Biochemist: The target is UPF0102 protein HKL96_03435 from Phycisphaerae, or possibly one domain of it.

Target sequence: MQWKKNSTPAARLGRRGERLAAKHLRRHVGIKILARNVRCPGGEIDLIGLHHEDLVFIEVRTRSSEDFGPPELTIGHNKQRFLRRSARWFIARRRLERLTPRFDVVAIVWPPGQRPVVRHHVSVFAIRN

Starting minibinder sequence: MLKEIRFPGGTSDPAVTREVADQAEAIAPEIAPEDREEFLALIRDLRAVVDSGDADKIRRLKYRIFVFAGTRLKGIKAVYEYPYYED

Structure prediction before any mutation:
């Protein structure tokens, strides 16, 4: 495991969260997961999926507490710029221009020893700003 | 100000499902005309199975409605919440 050289609790929770998000999207939404942890110039995309005509770029956030859940999924301007650039790069490289890019967030609250709650937020910002 | 529409997952209770259909239908006028007929058809399909006891079909239709609304509406935040602590 390339990324598992120190198995911290936070890193382990993040990996579990990404696995659950992929399973959730596949089972309940019907999204085909095309790629996971995609390396792009300037960073990494958690999940990329296909949903009908939409190419979905998915950010997964996992927390261990219910402190009002995710901070309502505000993605900062720099992260949005990265995700837009990365989406364009991925589309061009894979020749997926026929698909409509979409940016989703999956927020997971997973307290220790408890079952998770998954919140799926669709189309949180557009590719063009 | 953003409006938030929440879709409760993890239940197929007929009363809750009808409420979802009602909320979705109320926002149909805000959807572009070319997509509105498809959206209303999904709502009609959901209503047709509300009392069927087919939890999986109800869940899938609710998710389709949720995604449709979230991708076609600006200024509205749609969220689908699924509590995995059931069963």
């Amino acid at each position: 495991m390339q990324w598992k050289k120190n198995s911290t609790p936070a890193a382990r929770l993040g990996r579990r969260g990404e696995r659950l998000a992929a399973k959730h999207l596949r089972r309940h939404v019907g999204i085909k997961i095309l790629a996971r942890n995609v390396r792009c110039p300037g960073g990494e995309i958690d999940l990329i999926g296909l949903h009908h005509e939409d190419l979905v770029f998915i950010e997964v956030r996992t927390r261990s507490s219910e402190d009002f859940g995710p901070p309502e999924l505000t993605i900062g301007h720099n992260k949005q710029r990265f995700l837009r650039r990365s989406a364009r790069w991925f589309i061009a490289r894979r020749r997926l221009e026929r698909l409509t890019p979409r940016f989703d967030v999956v927020a997971i609250v997973w307290p220790p020893g408890q079952r998770p709650v998954v919140r799926h937020h669709v189309s949180v910002f557009a590719i063009r700003n | 100000m953003l409006k938030e529409i929440r879709f409760p997952g993890g239940t197929s209770d007929p009363a809750v499902t009808r409420e979802v259909a009602d909320q979705a239908e109320a926002i149909a006028p805000e959807i572009a005309p070319e997509d509105r007929e498809e959206f209303l058809a999904l709502i009609r399909d959901l209503r047709a199975v509300v009392d069927s006891g087919d939890a999986d079909k109800i869940r899938r239709l609710k998710y389709r409605i949720f995604v449709f609304a979230g991708t076609r509406l600006k200024g509205i935040k749609a969220v689908y919440e699924y509590p995995y602590y059931e069963d």

Structural biologist: Every structure and every effect on binding here is computed, not measured.

Biochemist: Would editing the binder with p.Arg59Pro and p.Phe66Trp hurt its grip on the target?

Structural biologist: Yes, it is predicted to weaken binding. Both sit in the binder's third helix, where Arg59 grazes target His28 and Phe66 rests against target His120 and Val122. The variant has no reliable placement. Proline may disturb the helix, or tryptophan may be too bulky.

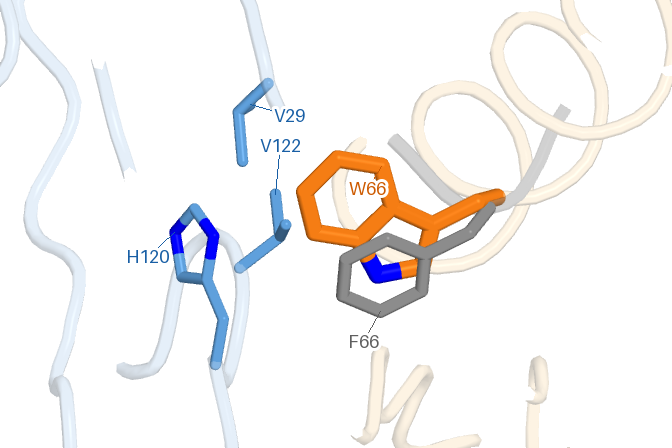
The p.Phe66Trp edit near target Val29, His120 and Val122, with the old side chain gray, the new one orange and target residues blue. Only one of the repeated predictions is pictured each time, with dashes for its possible hydrogen bonds; only those that persist from model to model count as bonds in the text.

Biochemist: Where does a design with p.Gly70Leu and p.Thr71Ala stand against the running best?

Structural biologist: Far behind in predicted binding, with its position uncertain. Further along that helix, binder Gly70 skims target Val122 and Ser123, and Thr71 meets target Arg102. Leucine could crowd a close approach, while alanine offers less packing surface.

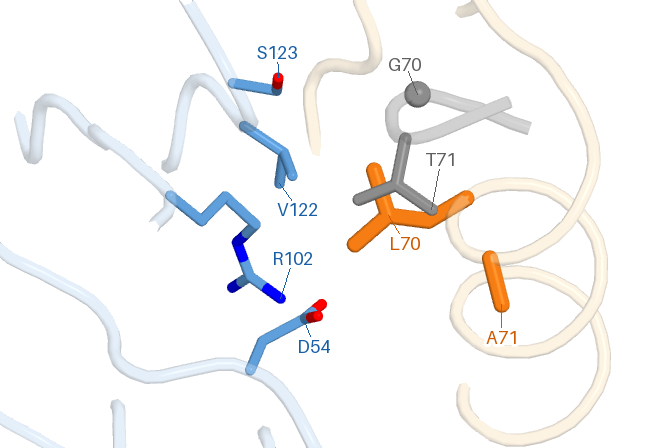
The p.Gly70Leu and p.Thr71Ala edits near target Arg102, Val122 and Ser123.

Biochemist: Will the target be bound less tightly after p.Pro83Ala and p.Tyr84Phe?

Structural biologist: Yes, less tightly, by prediction. Binder Pro83 only brushes the target, but Tyr84, in the following loop, lies against target Leu20, Pro116 and Val118 and hydrogen-bonds to target His24 and His28. Phenylalanine lacks the hydroxyl for those bonds, a plausible cause, though no dependable structure confirms it.

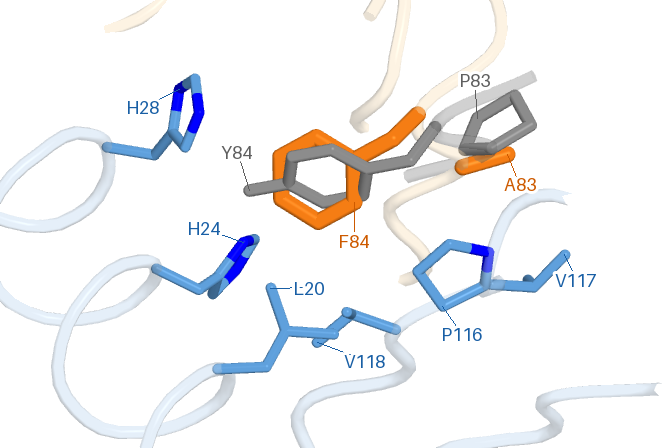
The p.Tyr84Phe and p.Pro83Ala edits near target His24, His28 and Pro116.

Biochemist: Would p.Glu81Ala with p.Tyr82Val loosen the grip?

Structural biologist: Yes, weaker binding is expected, and the docking is unresolved. Both lie in the binder's second strand. Glu81 forms a salt bridge with target Arg119, and Tyr82 leans on target His24 and His28. Alanine removes the charge and valine the ring, so either could matter.

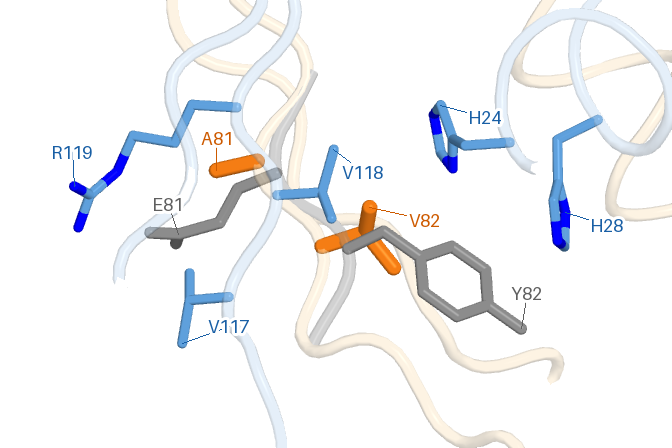
The p.Tyr82Val and p.Glu81Ala edits near target His24, His28 and Arg119.

Biochemist: How does p.Ala78Ile with p.Val79Thr compare with the running best?

Structural biologist: About level in predicted binding, so neither edit is kept. Early in that binder strand, isoleucine grazes target His120 through Val122, as alanine does. Threonine keeps valine's contact with target His121, adds a hydrogen bond to it and reaches target Arg119, without any net gain.

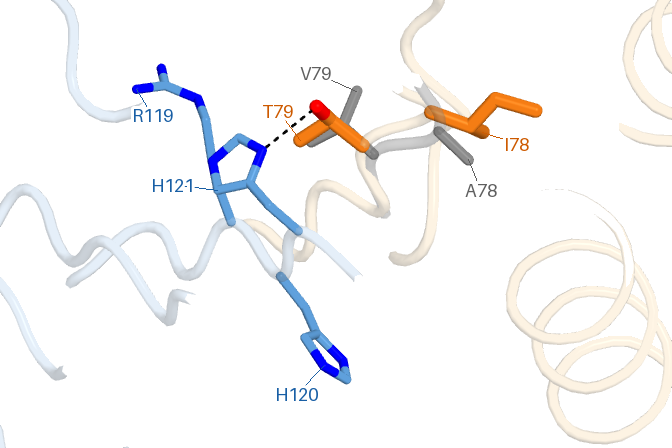
The p.Val79Thr and p.Ala78Ile edits near target Arg119, His120 and His121.

Biochemist: Is the target held less tightly when p.Val79Thr comes with p.Glu81His?

Structural biologist: Yes, the modelled hold is weaker, with no settled arrangement. Threonine was tolerated in the previous design, so suspicion falls on histidine. Being mostly neutral, it is a poor substitute for binder Glu81 opposite the target's positive Arg119.

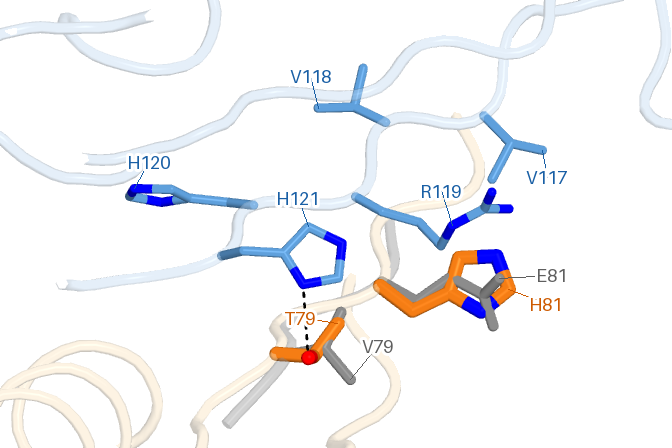
The p.Glu81His and p.Val79Thr edits near target Val117, Arg119 and His121.

Biochemist: Would p.Tyr63Lys and p.Tyr80Trp hurt binding?

Structural biologist: Yes, a large loss is predicted, leaving the placement unclear. Tyr63, in the binder's third helix, hydrogen-bonds to target His24 and covers target His28 and Val29; lysine has no ring to lay across that helical surface. Binder Tyr80 pairs with target His120 through its backbone, which a larger ring might disturb.

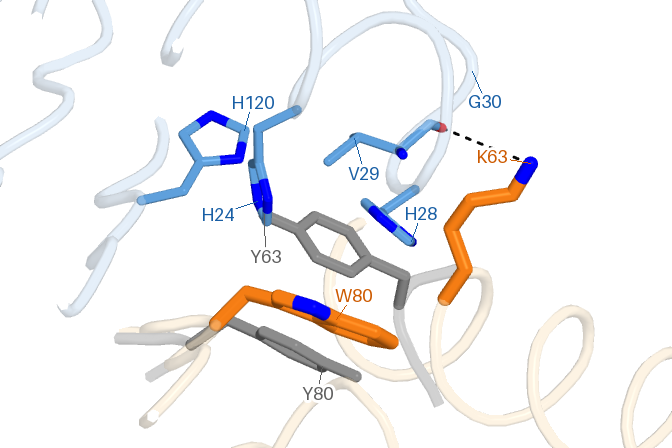
The p.Tyr63Lys and p.Tyr80Trp edits near target His24, His28, Val29 and His120.

Biochemist: Where do p.Tyr82Lys and p.Tyr84Arg leave the design?

Structural biologist: Far behind the running best in the prediction, without a trustworthy complex. Both binder tyrosines reach target His24 and His28 while their backbones bond to target Val118 and Pro116, respectively. Flexible, positive chains probably replace those rings poorly.

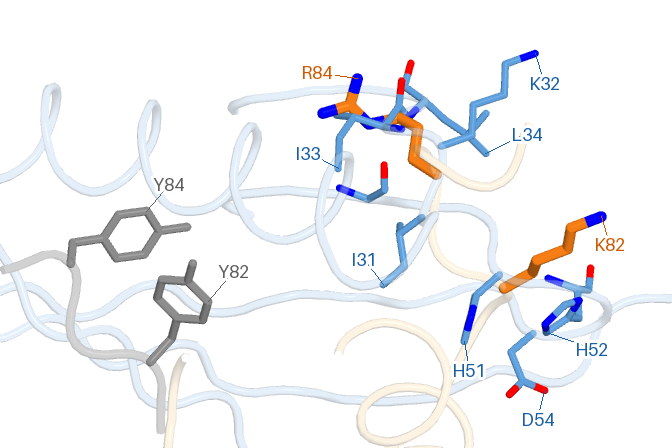
The p.Tyr84Arg and p.Tyr82Lys edits, overlaid on the earlier design's pose, with target Ile31, Lys32, His51 and Asp54 among the residues drawn.

Biochemist: Will binding be looser after p.Arg59Leu and p.Asp87Ile?

Structural biologist: Yes, it is computed to be looser, and the binding mode is uncertain. Two charged binder residues become hydrophobic, but Arg59 only skims target His28, and the terminal Asp87 has no lasting contact. The contacts don't explain this loss.

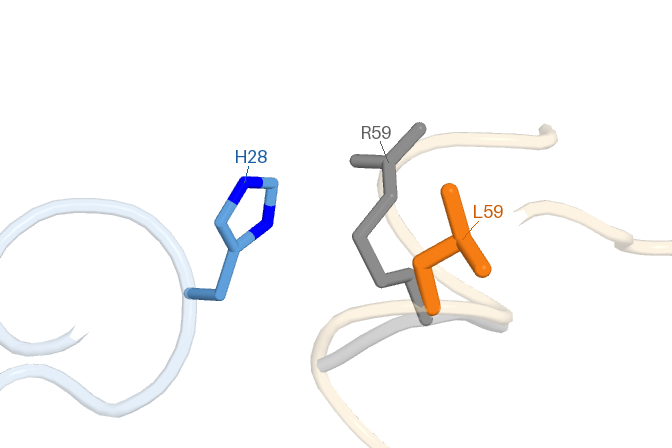
The p.Arg59Leu edit, overlaid on the earlier design's pose, near target His28.

Biochemist: Would p.Glu81Trp with p.Tyr84Ile weaken the hold?

Structural biologist: Yes, sharply, according to the prediction, which finds no convincing placement. Tryptophan cannot form the salt bridge to target Arg119, and isoleucine cannot supply tyrosine's hydrogen bonds to target His24 and His28. Hydrophobic bulk seems no substitute for these polar pairings.

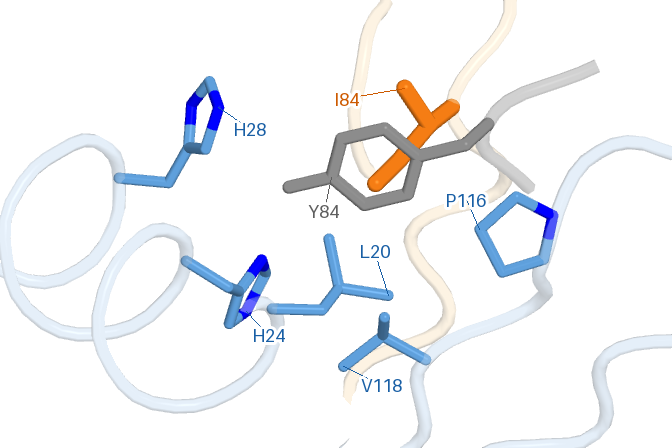
The p.Tyr84Ile edit near target Leu20, His24, His28, Pro116 and Val118.

Biochemist: Where does p.Pro83Asn with p.Tyr85Ala stand?

Structural biologist: Ahead in predicted binding, and both edits enter the running best. Binder Asn83 settles against target Val117, which proline only brushed. In the loop, Tyr85 lay against target Arg115 and Val117, whereas alanine just grazes target Arg115 and Pro116. Replacing rigid proline may let the strand's end fit better, but the two edits cannot be separated.

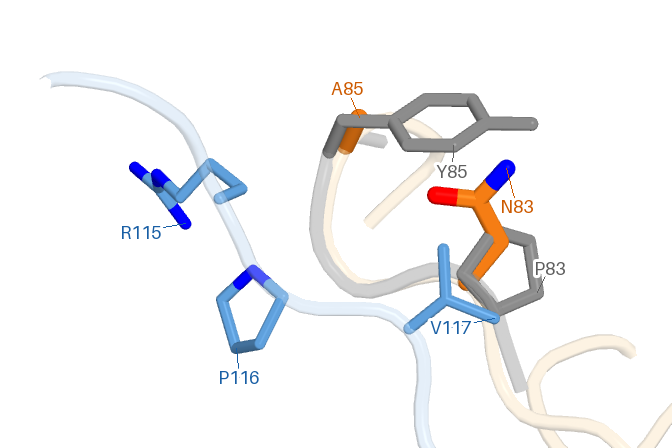
The p.Tyr85Ala and p.Pro83Asn edits near target Arg115, Pro116 and Val117.

Biochemist: Will the target be bound less tightly after p.Arg6Phe and p.Thr71Tyr?

Structural biologist: Yes, far less tightly in the prediction, with no clear docking. Arg6, in the binder's first strand, sits near the like-charged target Arg119, so removing its charge might have helped. Tyrosine may be too large where Thr71 meets target Arg102, or phenylalanine may bring its own cost.

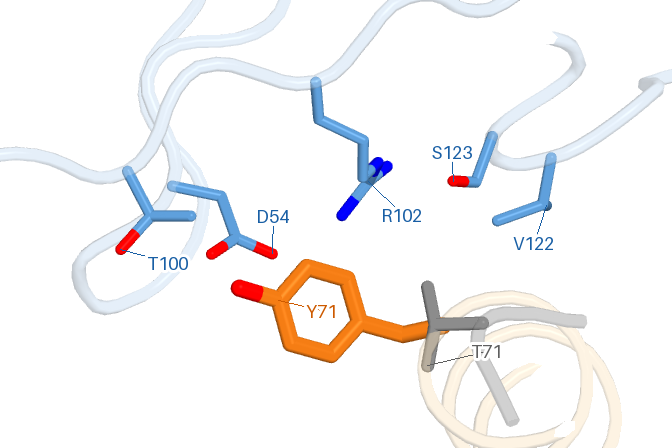
The p.Thr71Tyr edit near target Asp54, Arg102 and Val122.

Biochemist: Would p.Phe66Glu and p.Tyr84Asn hurt the grip?

Structural biologist: Yes, the expected loss is large, and no reliable structure emerges. Glutamate puts a charge where binder Phe66 covers target His120 and Val122. Asparagine can hydrogen-bond, but is probably too short to span target His24, Pro116 and Val118 as Tyr84 does.

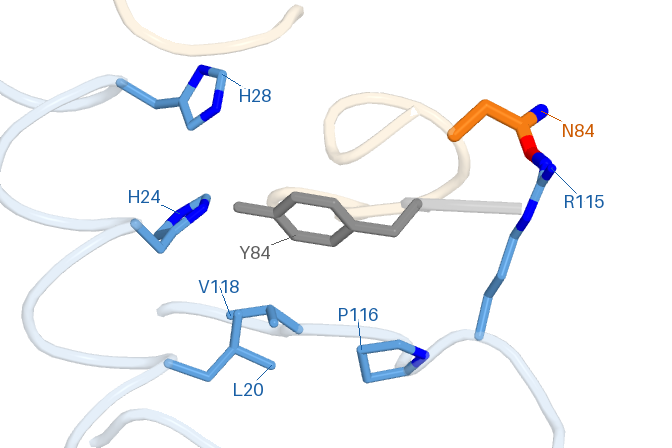
The p.Tyr84Asn edit near target His24, Pro116 and Val118.

Biochemist: How does p.Tyr82Glu with p.Asn83Tyr compare with the running best?

Structural biologist: Far behind in computed binding, its position undetermined. The binder loses the ring facing target His24 and His28 and gains one where Asn83 meets target Val117. Neighboring strand residues point opposite ways, so the new tyrosine is unlikely to replace the old.

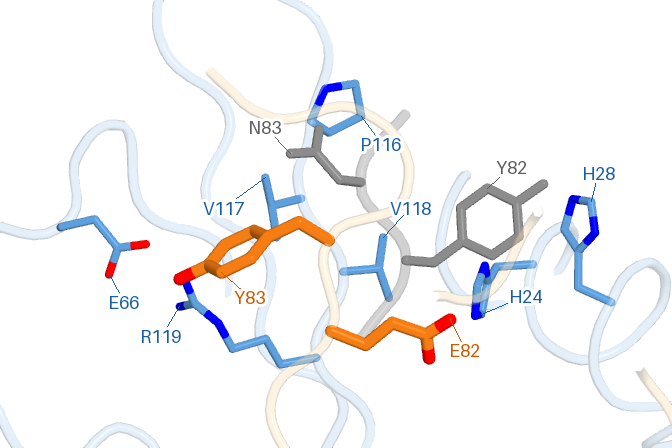
The p.Tyr82Glu and p.Asn83Tyr edits, overlaid on the earlier design's pose, near target His24, His28 and Val117.

Biochemist: Is the hold looser after p.Arg64Met and p.Tyr82Arg?

Structural biologist: Yes, much looser, by prediction. Position 64, in the binder's third helix, makes no steady contact either way. Arg82 keeps tyrosine's packing with target His24 and His28 and its backbone bond to target Val118. The contacts alone don't explain the drop, though a preference for an uncharged ring would fit every replacement of Tyr82.

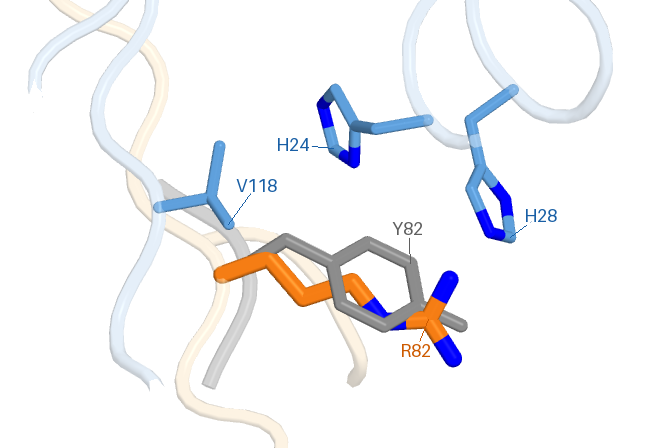
The p.Tyr82Arg edit near target His24, His28 and Val118.

Biochemist: Would p.Glu34Ala and p.Ala78Leu hurt binding?

Structural biologist: No, they are predicted to improve it greatly, and both join the running best. Position 34, in the binder's second helix, has no steady target contact before or after, and Leu78 only skims target His120 and His121, as alanine did. Binder Ala85 now rests against target Arg115, but that hardly explains so large a gain. An indirect effect on the binder's fold is possible.

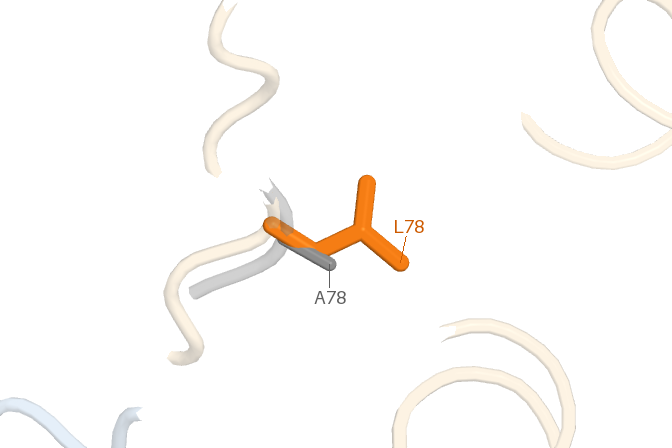
The p.Ala78Leu edit, with no target residue close enough to be drawn.

Biochemist: Where does a design with p.Val79Trp and p.Glu81Lys stand?

Structural biologist: Far behind in predicted binding, with no dependable placement. Lysine turns the attraction between binder Glu81 and target Arg119 into likely repulsion. Tryptophan may also overfill the space Val79 occupies against target Arg119 and His121.

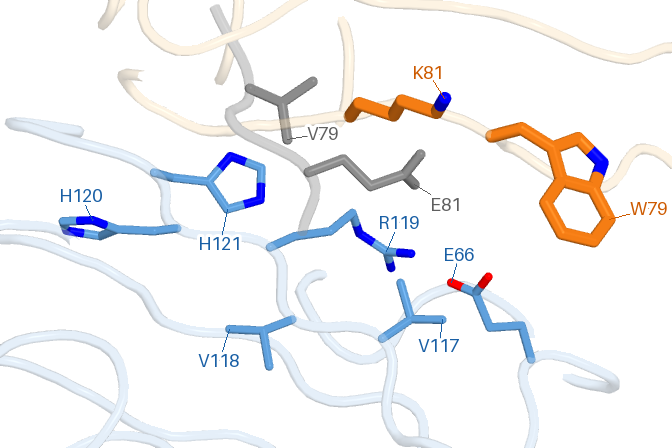
The p.Glu81Lys and p.Val79Trp edits near target Val117, Arg119 and His121.

Biochemist: Will the target be bound less tightly after p.Asp45Glu and p.Tyr80Phe?

Structural biologist: No, more tightly in the prediction, so both are kept. Position 45, in the binder's second helix, has no steady target contact with either acid. Phe80 preserves the backbone hydrogen bond to target His120, which needs no tyrosine hydroxyl. The unchanged contacts leave the gain unexplained.

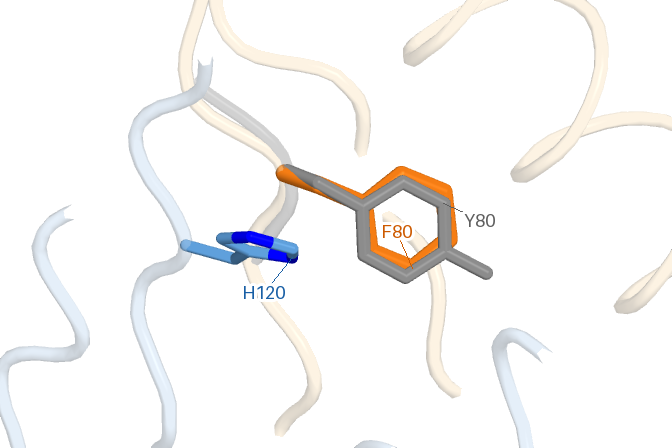
The p.Tyr80Phe edit near target His120.

Biochemist: Which design is best overall?

Structural biologist: That one, carrying p.Glu34Ala, p.Asp45Glu, p.Ala78Leu, p.Tyr80Phe, p.Pro83Asn and p.Tyr85Ala. Its interface is confidently modelled, and its predicted binding is far better than the starting design's.

Final sequence: MLKEIRFPGGTSDPAVTREVADQAEAIAPEIAPADREEFLALIRELRAVVDSGDADKIRRLKYRIFVFAGTRLKGIKLVFEYNYAED

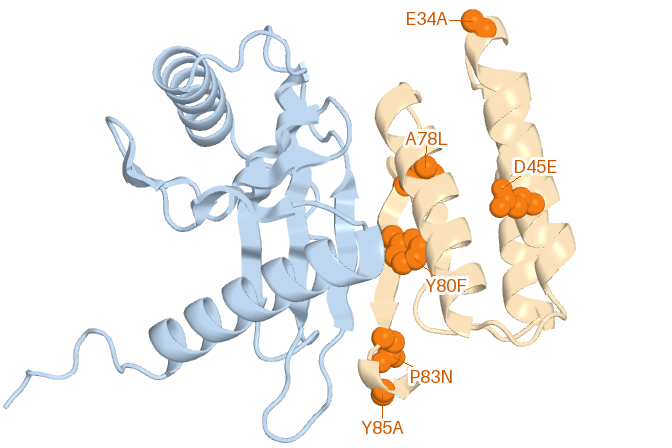
The whole final complex, with the target pale blue, the binder pale orange and side chains that differ from the start as orange spheres.

Biochemist: What does this target want from a binder?

Structural biologist: The predictions favor a strand paired with the target's own, with the backbones of binder residues 80, 82 and 84 bonding to target His120, Val118 and Pro116. They favor tyrosines at binder positions 63, 82 and 84 around target His24 and His28, and glutamate at 81 opposite target Arg119. The binder's third helix adds Phe66 against target His120 and Val122, Val67 against target His51, and Thr71 against target Arg102. Compact side chains suit binder position 79, while Leu78, Phe80, Asn83 and Ala85 each arrive as part of a favorable pair.

They disfavor replacing those three tyrosines, especially with charged residues, removing the acid at 81, swapping Phe66 for tryptophan or glutamate, and adding bulk at 70, 71 or 79. Because the edits come in pairs, these preferences for individual positions remain inferences.